# Tuning a minibinder against a DUF1488 protein

The target is a DUF1488 domain-containing protein from Parashewanella.

Target sequence: MNQSVIFTDSLEFNTKQNTIKFTAQSMGVDIPCYISTKQLSALLNEKVEPEKAMEVAESFRFDIEEHFEEKIDAEEFDENGAVFY

Starting minibinder: RRRREEREEAEEEIEEILREMRRLDEEFEEPFKELYEEIQELREMRERGEISPREYIRRYIDLVEEYRRVREELRREHRPYLEEIAEILRRDQ

Computed backbone of the complex, before any changes:
Amino acid sequence: MNQSVIFTDSLEFNTKQNTIKFTAQSMGVDIPCYISTKQLSALLNEKVEPEKAMEVAESFRFDIEEHFEEKIDAEEFDENGAVFY
Amino acid sequence: RRRREEREEAEEEIEEILREMRRLDEEFEEPFKELYEEIQELREMRERGEISPREYIRRYIDLVEEYRRVREELRREHRPYLEEIAEILRRDQ
């Protein structure tokens, strides 16, 4: 459990990449975190159409955020400091 | 056909549950907004030099603990809805 991380309330859908961006913040530094609609479909065990992706992500928000926190704690950042689900 | 009707009913049930979860989220918007504002204000105080780095860290951790408490409360209230969705999906397998 990472005691310094929060997630802001902004979720952003990228229609070209079919990803949803969560924004974590730790000690005033933003950490972009991404989950794809394919990953959302795997989580739900049901195909998630793009028009439903945001609603699904918001409903499973805390489980998704917990996974991102685990990756942040394990320092699994890409070269730009982003986290992928 | 009966299978199509059952699938349409399941989709409608899930959509209603998702809407209920959004209404629940709205009830928690004010507590979270207050916490985000406090965290941002604390960051600005540090940047202006109004508090020491050690005091900033101490107060930041306290605010994050409160944030997590509110977040866990909302997460707990989500759980029955998520379990209901999972049951509907299992029923349609």

All structures and binding outcomes here are computed predictions, and none has been checked by experiment.

## Trial 1: Y67->D + H78->W

With Y67->D + H78->W, the model finds the design far less likely to bind than the starting sequence, which remains the baseline. Binder Y67 lies against target I6 and hydrogen-bonds to the backbone of target F7, while binder H78 rests on target F62. The variant cannot be placed reliably. Aspartate may be too short and charged to replace the tyrosine, or tryptophan too bulky, but the effects cannot be separated.

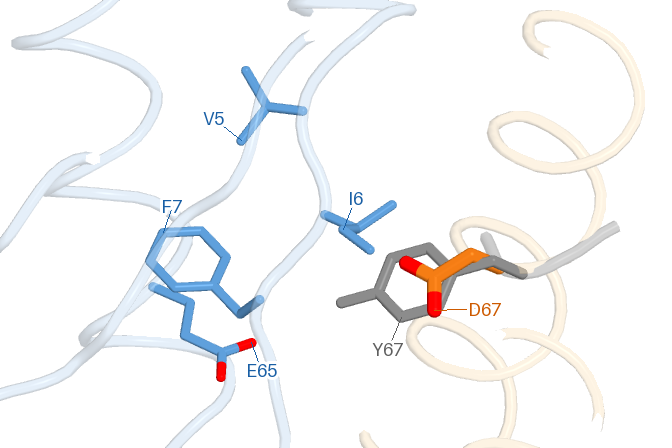
Y67->D overlaid on the baseline pose, with the old side chain gray, the new one orange and target V5, I6, F7 and E65 blue. Here and below, any dashes link polar atoms that lie close in one sampled model; some don't hold up in repeat predictions, and the text doesn't count them.

## Trial 2: L89->R

L89->R makes binding far less likely, by the model, and is discarded. The binder's leucine sits against target L44 and E46, whereas with arginine no dependable binding arrangement emerges. A nearby glutamate does not guarantee a salt bridge, and the long, charged side chain may fit poorly beside the target's leucine.

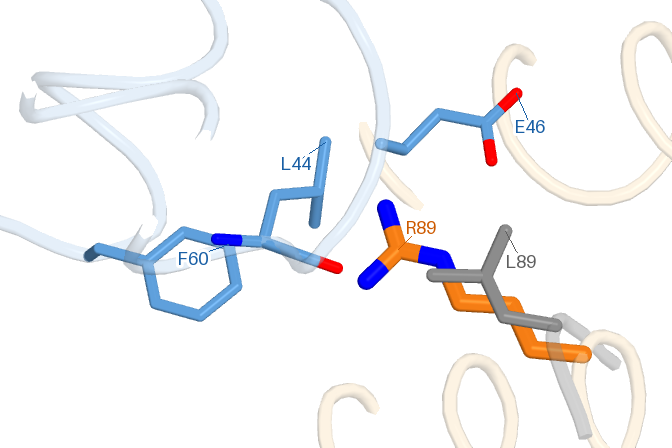
L89->R overlaid on the baseline pose, beside target L44, E46 and F60.

## Trial 3: R71->K

The R71->K variant is predicted to be less likely to bind, so the baseline stands. Like arginine, lysine touches target F62 and forms salt bridges with target E65 and E69; binder R22 also gains contact with target E55. These contacts do not explain the decline. Possibly arginine's broad, flat guanidinium group spans the glutamates better than lysine's single amino group.

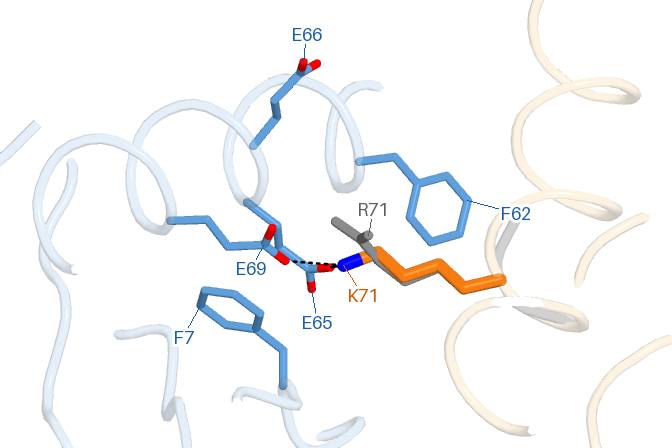
R71->K among target F7, F62, E65, E66 and E69.

## Trial 4: R22->K + Y60->N

Together, R22->K + Y60->N leave the design far less likely to bind in the model, and neither is kept. Binder R22 engages target E58 and S59, while binder Y60 nestles against target S4 and M27 and hydrogen-bonds to their backbones. The variant sits differently, with neither new residue holding a contact. Asparagine plausibly lacks the reach and surface of tyrosine, though either substitution could contribute.

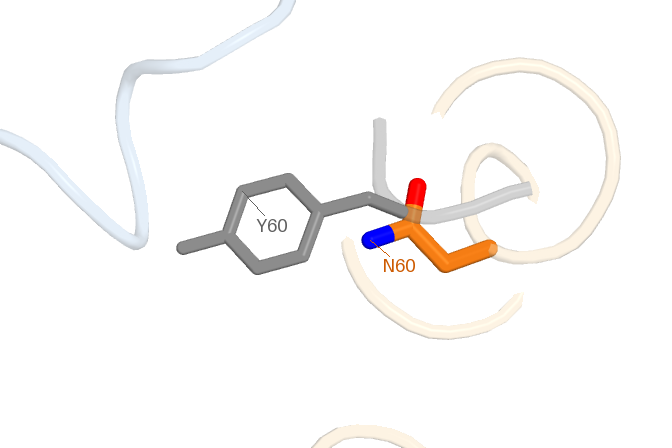
Y60->N with the old binder overlaid on the new pose and no target residue near enough to draw.

## Trial 5: L18->W

L18->W yields a design that is more likely to bind, by the model, and it becomes the baseline. Leucine reaches only target E55. Tryptophan spreads across target K52, E55 and V56 and hydrogen-bonds to target S59. The indole probably suits this helical surface because it combines a wide nonpolar face with a hydrogen-bond donor. Elsewhere, binder L82 gains contact with target S59, and binder R68 loses its bond to the target V5 backbone.

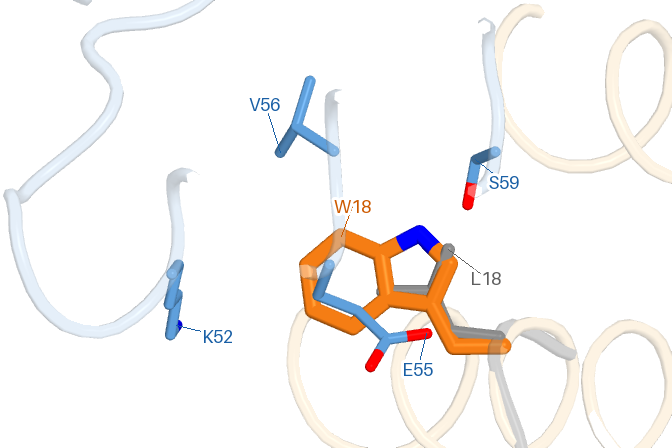
L18->W beside target K52, E55, V56 and S59.

## Trial 6: D25->K + R43->N

The model rates D25->K + R43->N more likely to bind, and both substitutions join the baseline. Binder D25 lies near the similarly charged target E58. Lysine replaces that repulsion with salt bridges to target D9 and E58, although it approaches the positive target R61.

Binder R43 only grazes target G28, whereas asparagine hydrogen-bonds to target Q25. Binder R46 and Y56 also pick up target M27, and binder I61 meets target Q3, while binder R22 stops resting against target E58. The charge reversal is an appealing explanation, but neither substitution is tested alone.

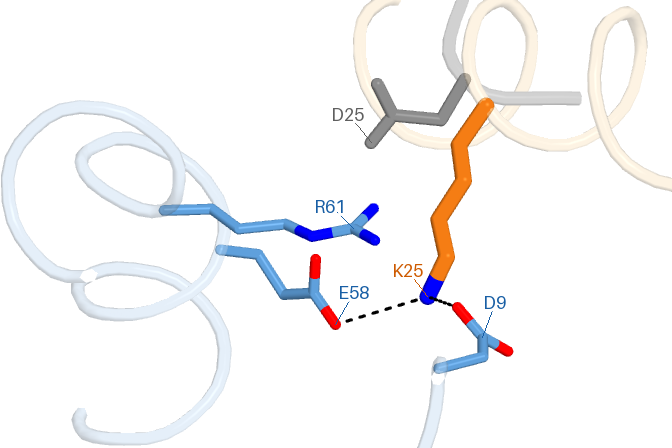
D25->K near target D9, E58 and R61.

## Trial 7: R19->A

After R19->A, the computed likelihood of binding is about the same, and the baseline keeps arginine. Neither side chain makes lasting contact with the target, which probably explains why removing both length and charge matters so little.

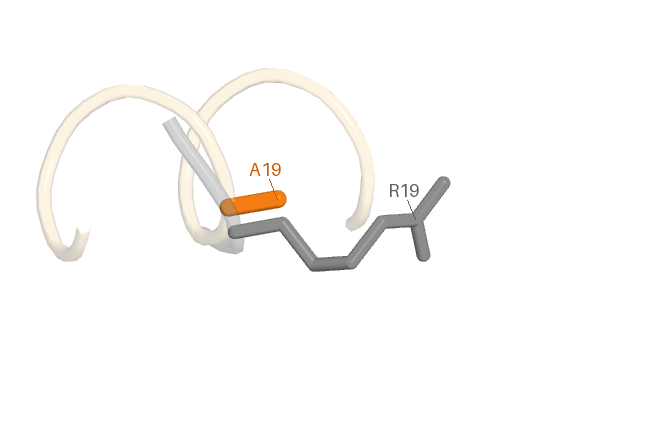
R19->A, with no target residue close enough to show.

## Trial 8: A86->L

A86->L makes the design more likely to bind, according to the model, and is carried forward. Alanine has no consistent target contact, while leucine just brushes target L44 and F60. Binder R75 meanwhile loses its salt bridge to target D63. Extra nonpolar bulk may help cover a hydrophobic patch, but such light contacts explain the gain only partly.

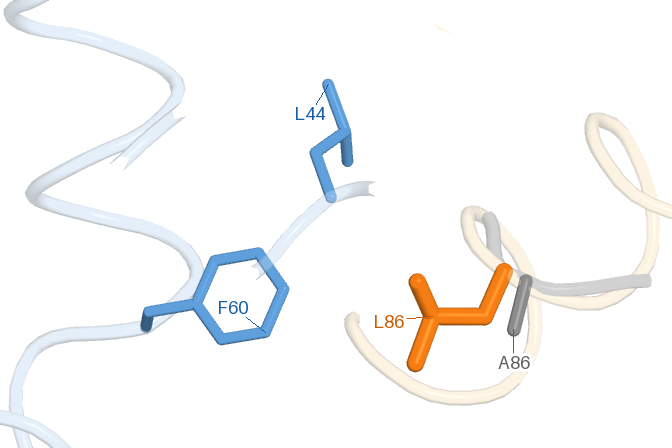
A86->L next to target L44 and F60.

## Trial 9: R46->Y

R46->Y leaves the predicted chance of binding essentially unchanged and is not adopted. The binder's arginine donates a hydrogen bond to the backbone of target M27, and tyrosine offers no stable contact in return. That bond appears dispensable.

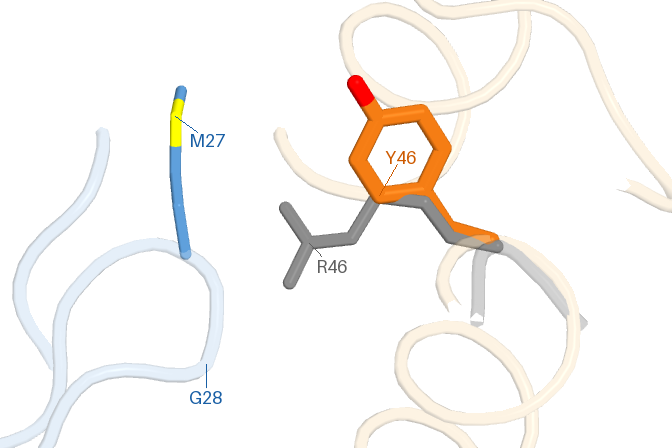
R46->Y near target M27 and G28.

## Trial 10: R71->E

By the model, R71->E is far less likely to bind, and it is dropped. Binder R71 lies on target F62 and pairs with target E65 and E69; the variant has no trustworthy placement. Glutamate would put a negative charge beside that acidic pair, probably turning attraction into repulsion. Alongside the lysine result, this suggests that both arginine's charge and its shape matter.

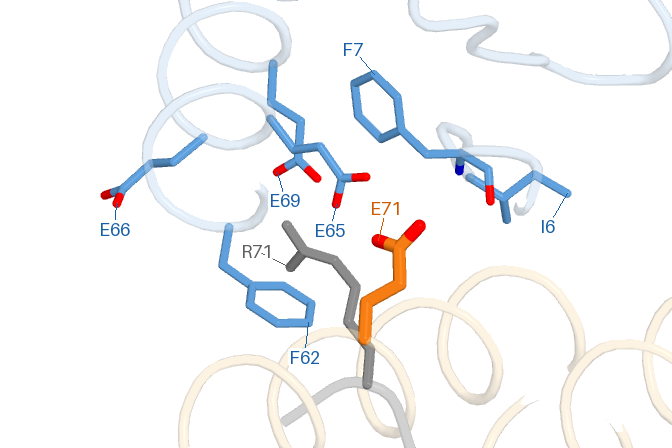
R71->E overlaid on the baseline pose, among target I6, F7, F62, E65, E66 and E69.

## Trial 11: L89->T

The L89->T design is modelled as about equally likely to bind, so leucine stays. Leucine touches target L44 and E46; threonine retains only the L44 contact but adds a hydrogen bond to that residue's backbone. Binder L86 settles against target F60, while binder D92 nears the like charge of target E46. Gains and losses may cancel. Given the arginine result, this position seems to prefer compact, uncharged residues.

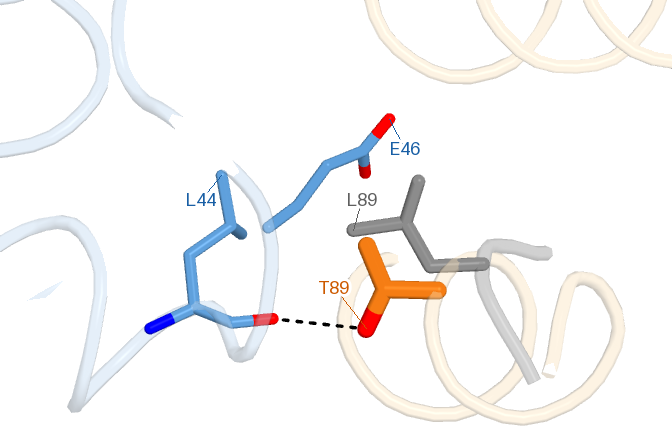
L89->T beside target L44 and E46.

## Trial 12: Y36->F

Y36->F makes binding neither more nor less likely in the model, and the baseline holds. Both rings lie against target I6 and T8, and phenylalanine also touches target D9. Without the hydroxyl, the hydrogen bond to the target F7 backbone disappears. Binder K25 also loses its salt bridge to target D9, and binder I57 its contact with target M27. The ring's packing may matter more than the hydroxyl.

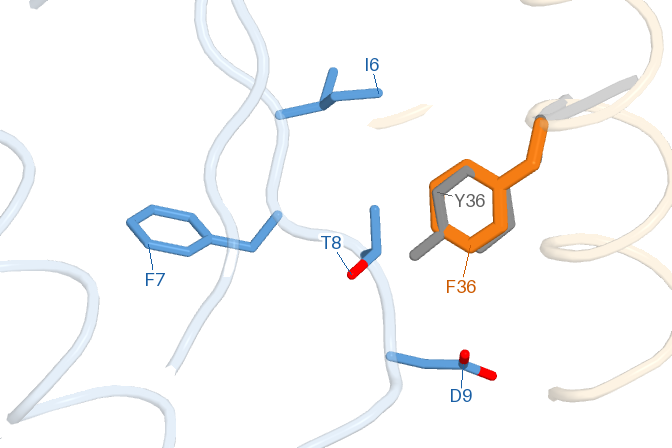
Y36->F alongside target I6, F7, T8 and D9.

## Trial 13: L82->Y

With L82->Y, the design is predicted to be less likely to bind, and leucine is retained. Leucine contacts target S59 and F60. Tyrosine keeps the latter and hydrogen-bonds to target D63, while binder R68 and L86 gain contacts with target M1 and F60, respectively. The added contacts do not account for the decline, though a larger, more polar side chain may fit this spot less well.

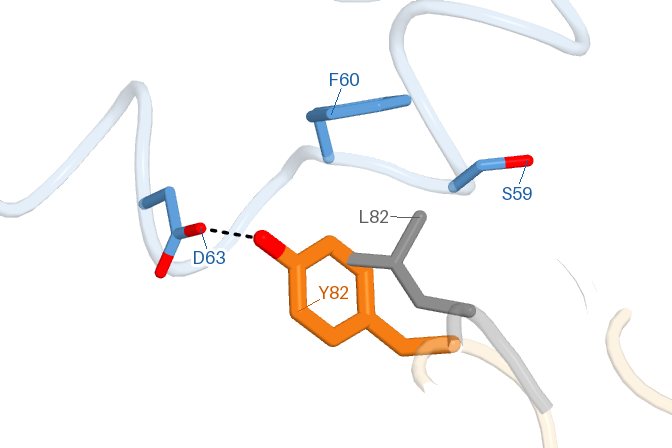
L82->Y near target S59, F60 and D63.

## Trial 14: R75->K

The model finds R75->K about as likely to bind as the baseline, which stays in place. Binder R75 now simply rests on target F62. Lysine does likewise and adds a salt bridge to target E66, but binder E72 also comes close to that glutamate. The new repulsion may offset the new attraction.

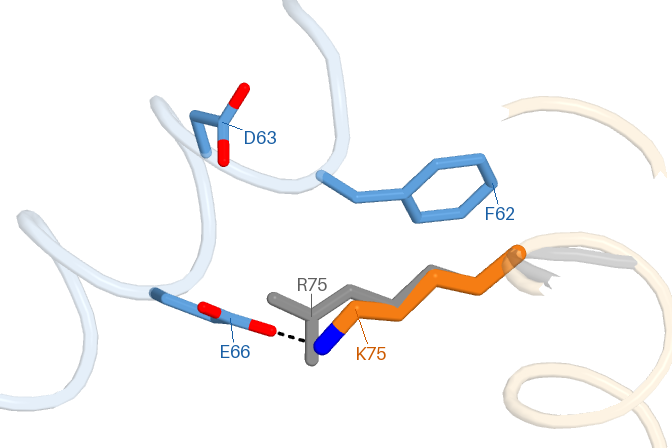
R75->K beside target F62, D63 and E66.

## Trial 15: R46->Q + Q93->E

R46->Q + Q93->E brings no real change in the computed likelihood of binding, and neither is retained. At binder position 46, glutamine loses the hydrogen bond to the target M27 backbone. The binder's terminal residue trades a glancing contact with target E46 for one with target N45. As with tyrosine at position 46, losing the backbone bond seems to cost little.

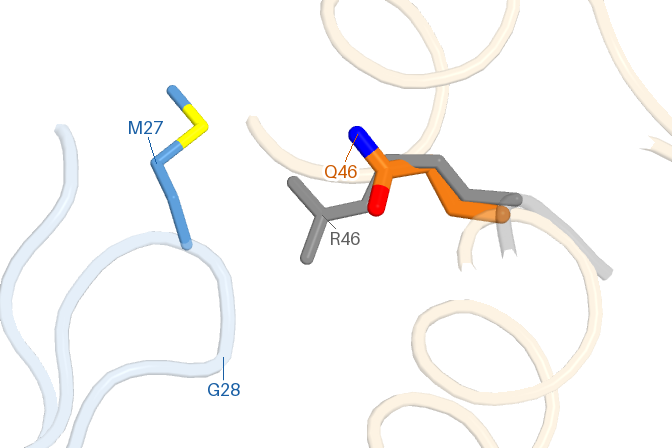
R46->Q near target M27 and G28.

## Trial 16: E15->R + R75->H

Binding is about as likely with E15->R + R75->H as without, by the model, so the baseline is unchanged. Reversing the charge at binder position 15 removes its salt bridge with target K52. Histidine at position 75 preserves contact with target F62, and binder R68 regains its bond to the target V5 backbone. Unless the effects offset each other, that salt bridge is optional and position 75 does not need a firm positive charge.

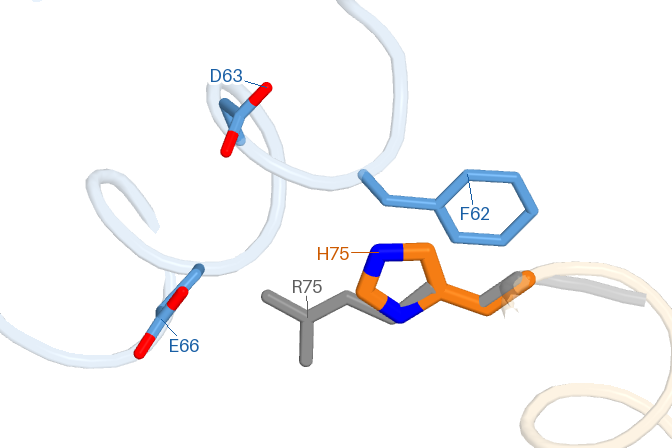
R75->H beside target F62, D63 and E66.

## Trial 17: N43->F

N43->F is, in the prediction, just about as likely to bind, and asparagine remains. Phenylalanine exchanges the hydrogen bond to target Q25 for packing against target G28, and binder R46 loses its bond to the target M27 backbone. This tolerance hints that binder K25 drives the gain in trial 6, although the new packing could instead be compensating for the lost bonds.

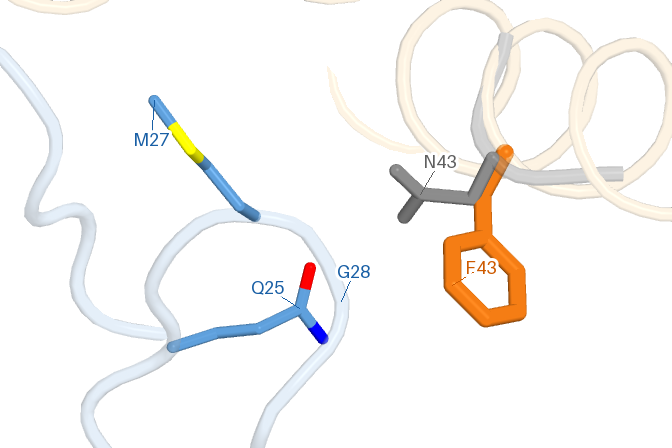
N43->F near target Q25, M27 and G28.

## Trial 18: R22->H

R22->H leaves the modelled likelihood of binding level and is not taken up. In this baseline, binder R22 forms a salt bridge with target E55, whereas histidine has no persistent partner. The bridge seems expendable. That casts suspicion on Y60->N in trial 4, though both the baseline and the replacement at position 22 differ there.

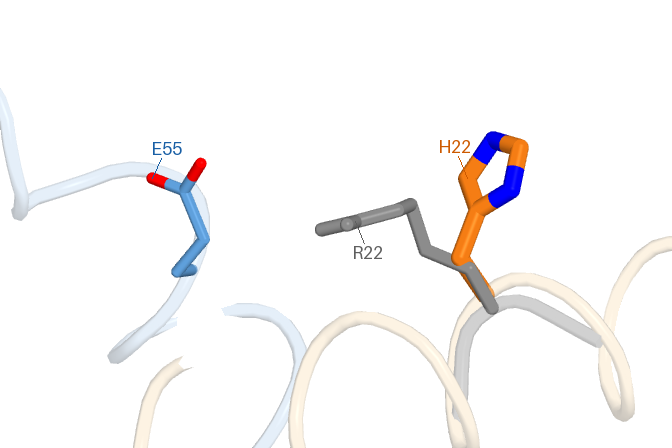
R22->H next to target E55.

## The resulting design

The best design carries L18->W + D25->K + R43->N + A86->L. By the model, it is far more likely to bind than the starting minibinder, and its interface is predicted with confidence.

Final sequence: RRRREEREEAEEEIEEIWREMRRLKEEFEEPFKELYEEIQELNEMRERGEISPREYIRRYIDLVEEYRRVREELRREHRPYLEEILEILRRDQ

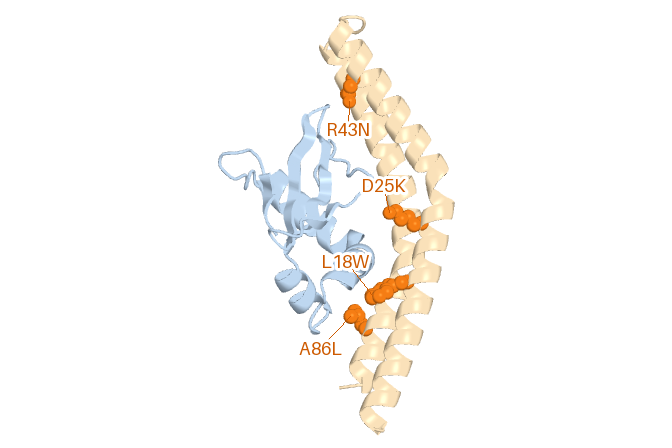
The final complex, with the target pale blue, the binder pale orange and side chains that differ from the start as orange spheres.

## What this target wants from a binder

On the binder's first helix, the predictions favor tryptophan at position 18, covering target K52, E55 and V56 and bonding to target S59. They also favor lysine at 25, near the acidic target D9 and E58, introduced together with asparagine at 43. At binder position 36, either tyrosine or phenylalanine serves against target I6 and T8.

On the second helix, the clearest preference is arginine at 71, facing target F62, E65 and E69. Leucines at binder positions 82 and 86 suit the region around target F60 and L44, with leucine or threonine at 89. Binder Y60 and Y67 combine packing with hydrogen bonds to the target's loop backbones and look worth preserving, although each is changed only as part of a pair.

The predictions argue against glutamate or even lysine at binder position 71, tyrosine at 82 and arginine at 89. Binder positions 15, 19, 43, 46 and 75 tolerate the replacements tried, and 22 accepts histidine. Overall, the model favors well-fitted nonpolar surface and positive charge at particular acidic sites, while an extra hydrogen bond or salt bridge alone does not reliably improve predicted binding.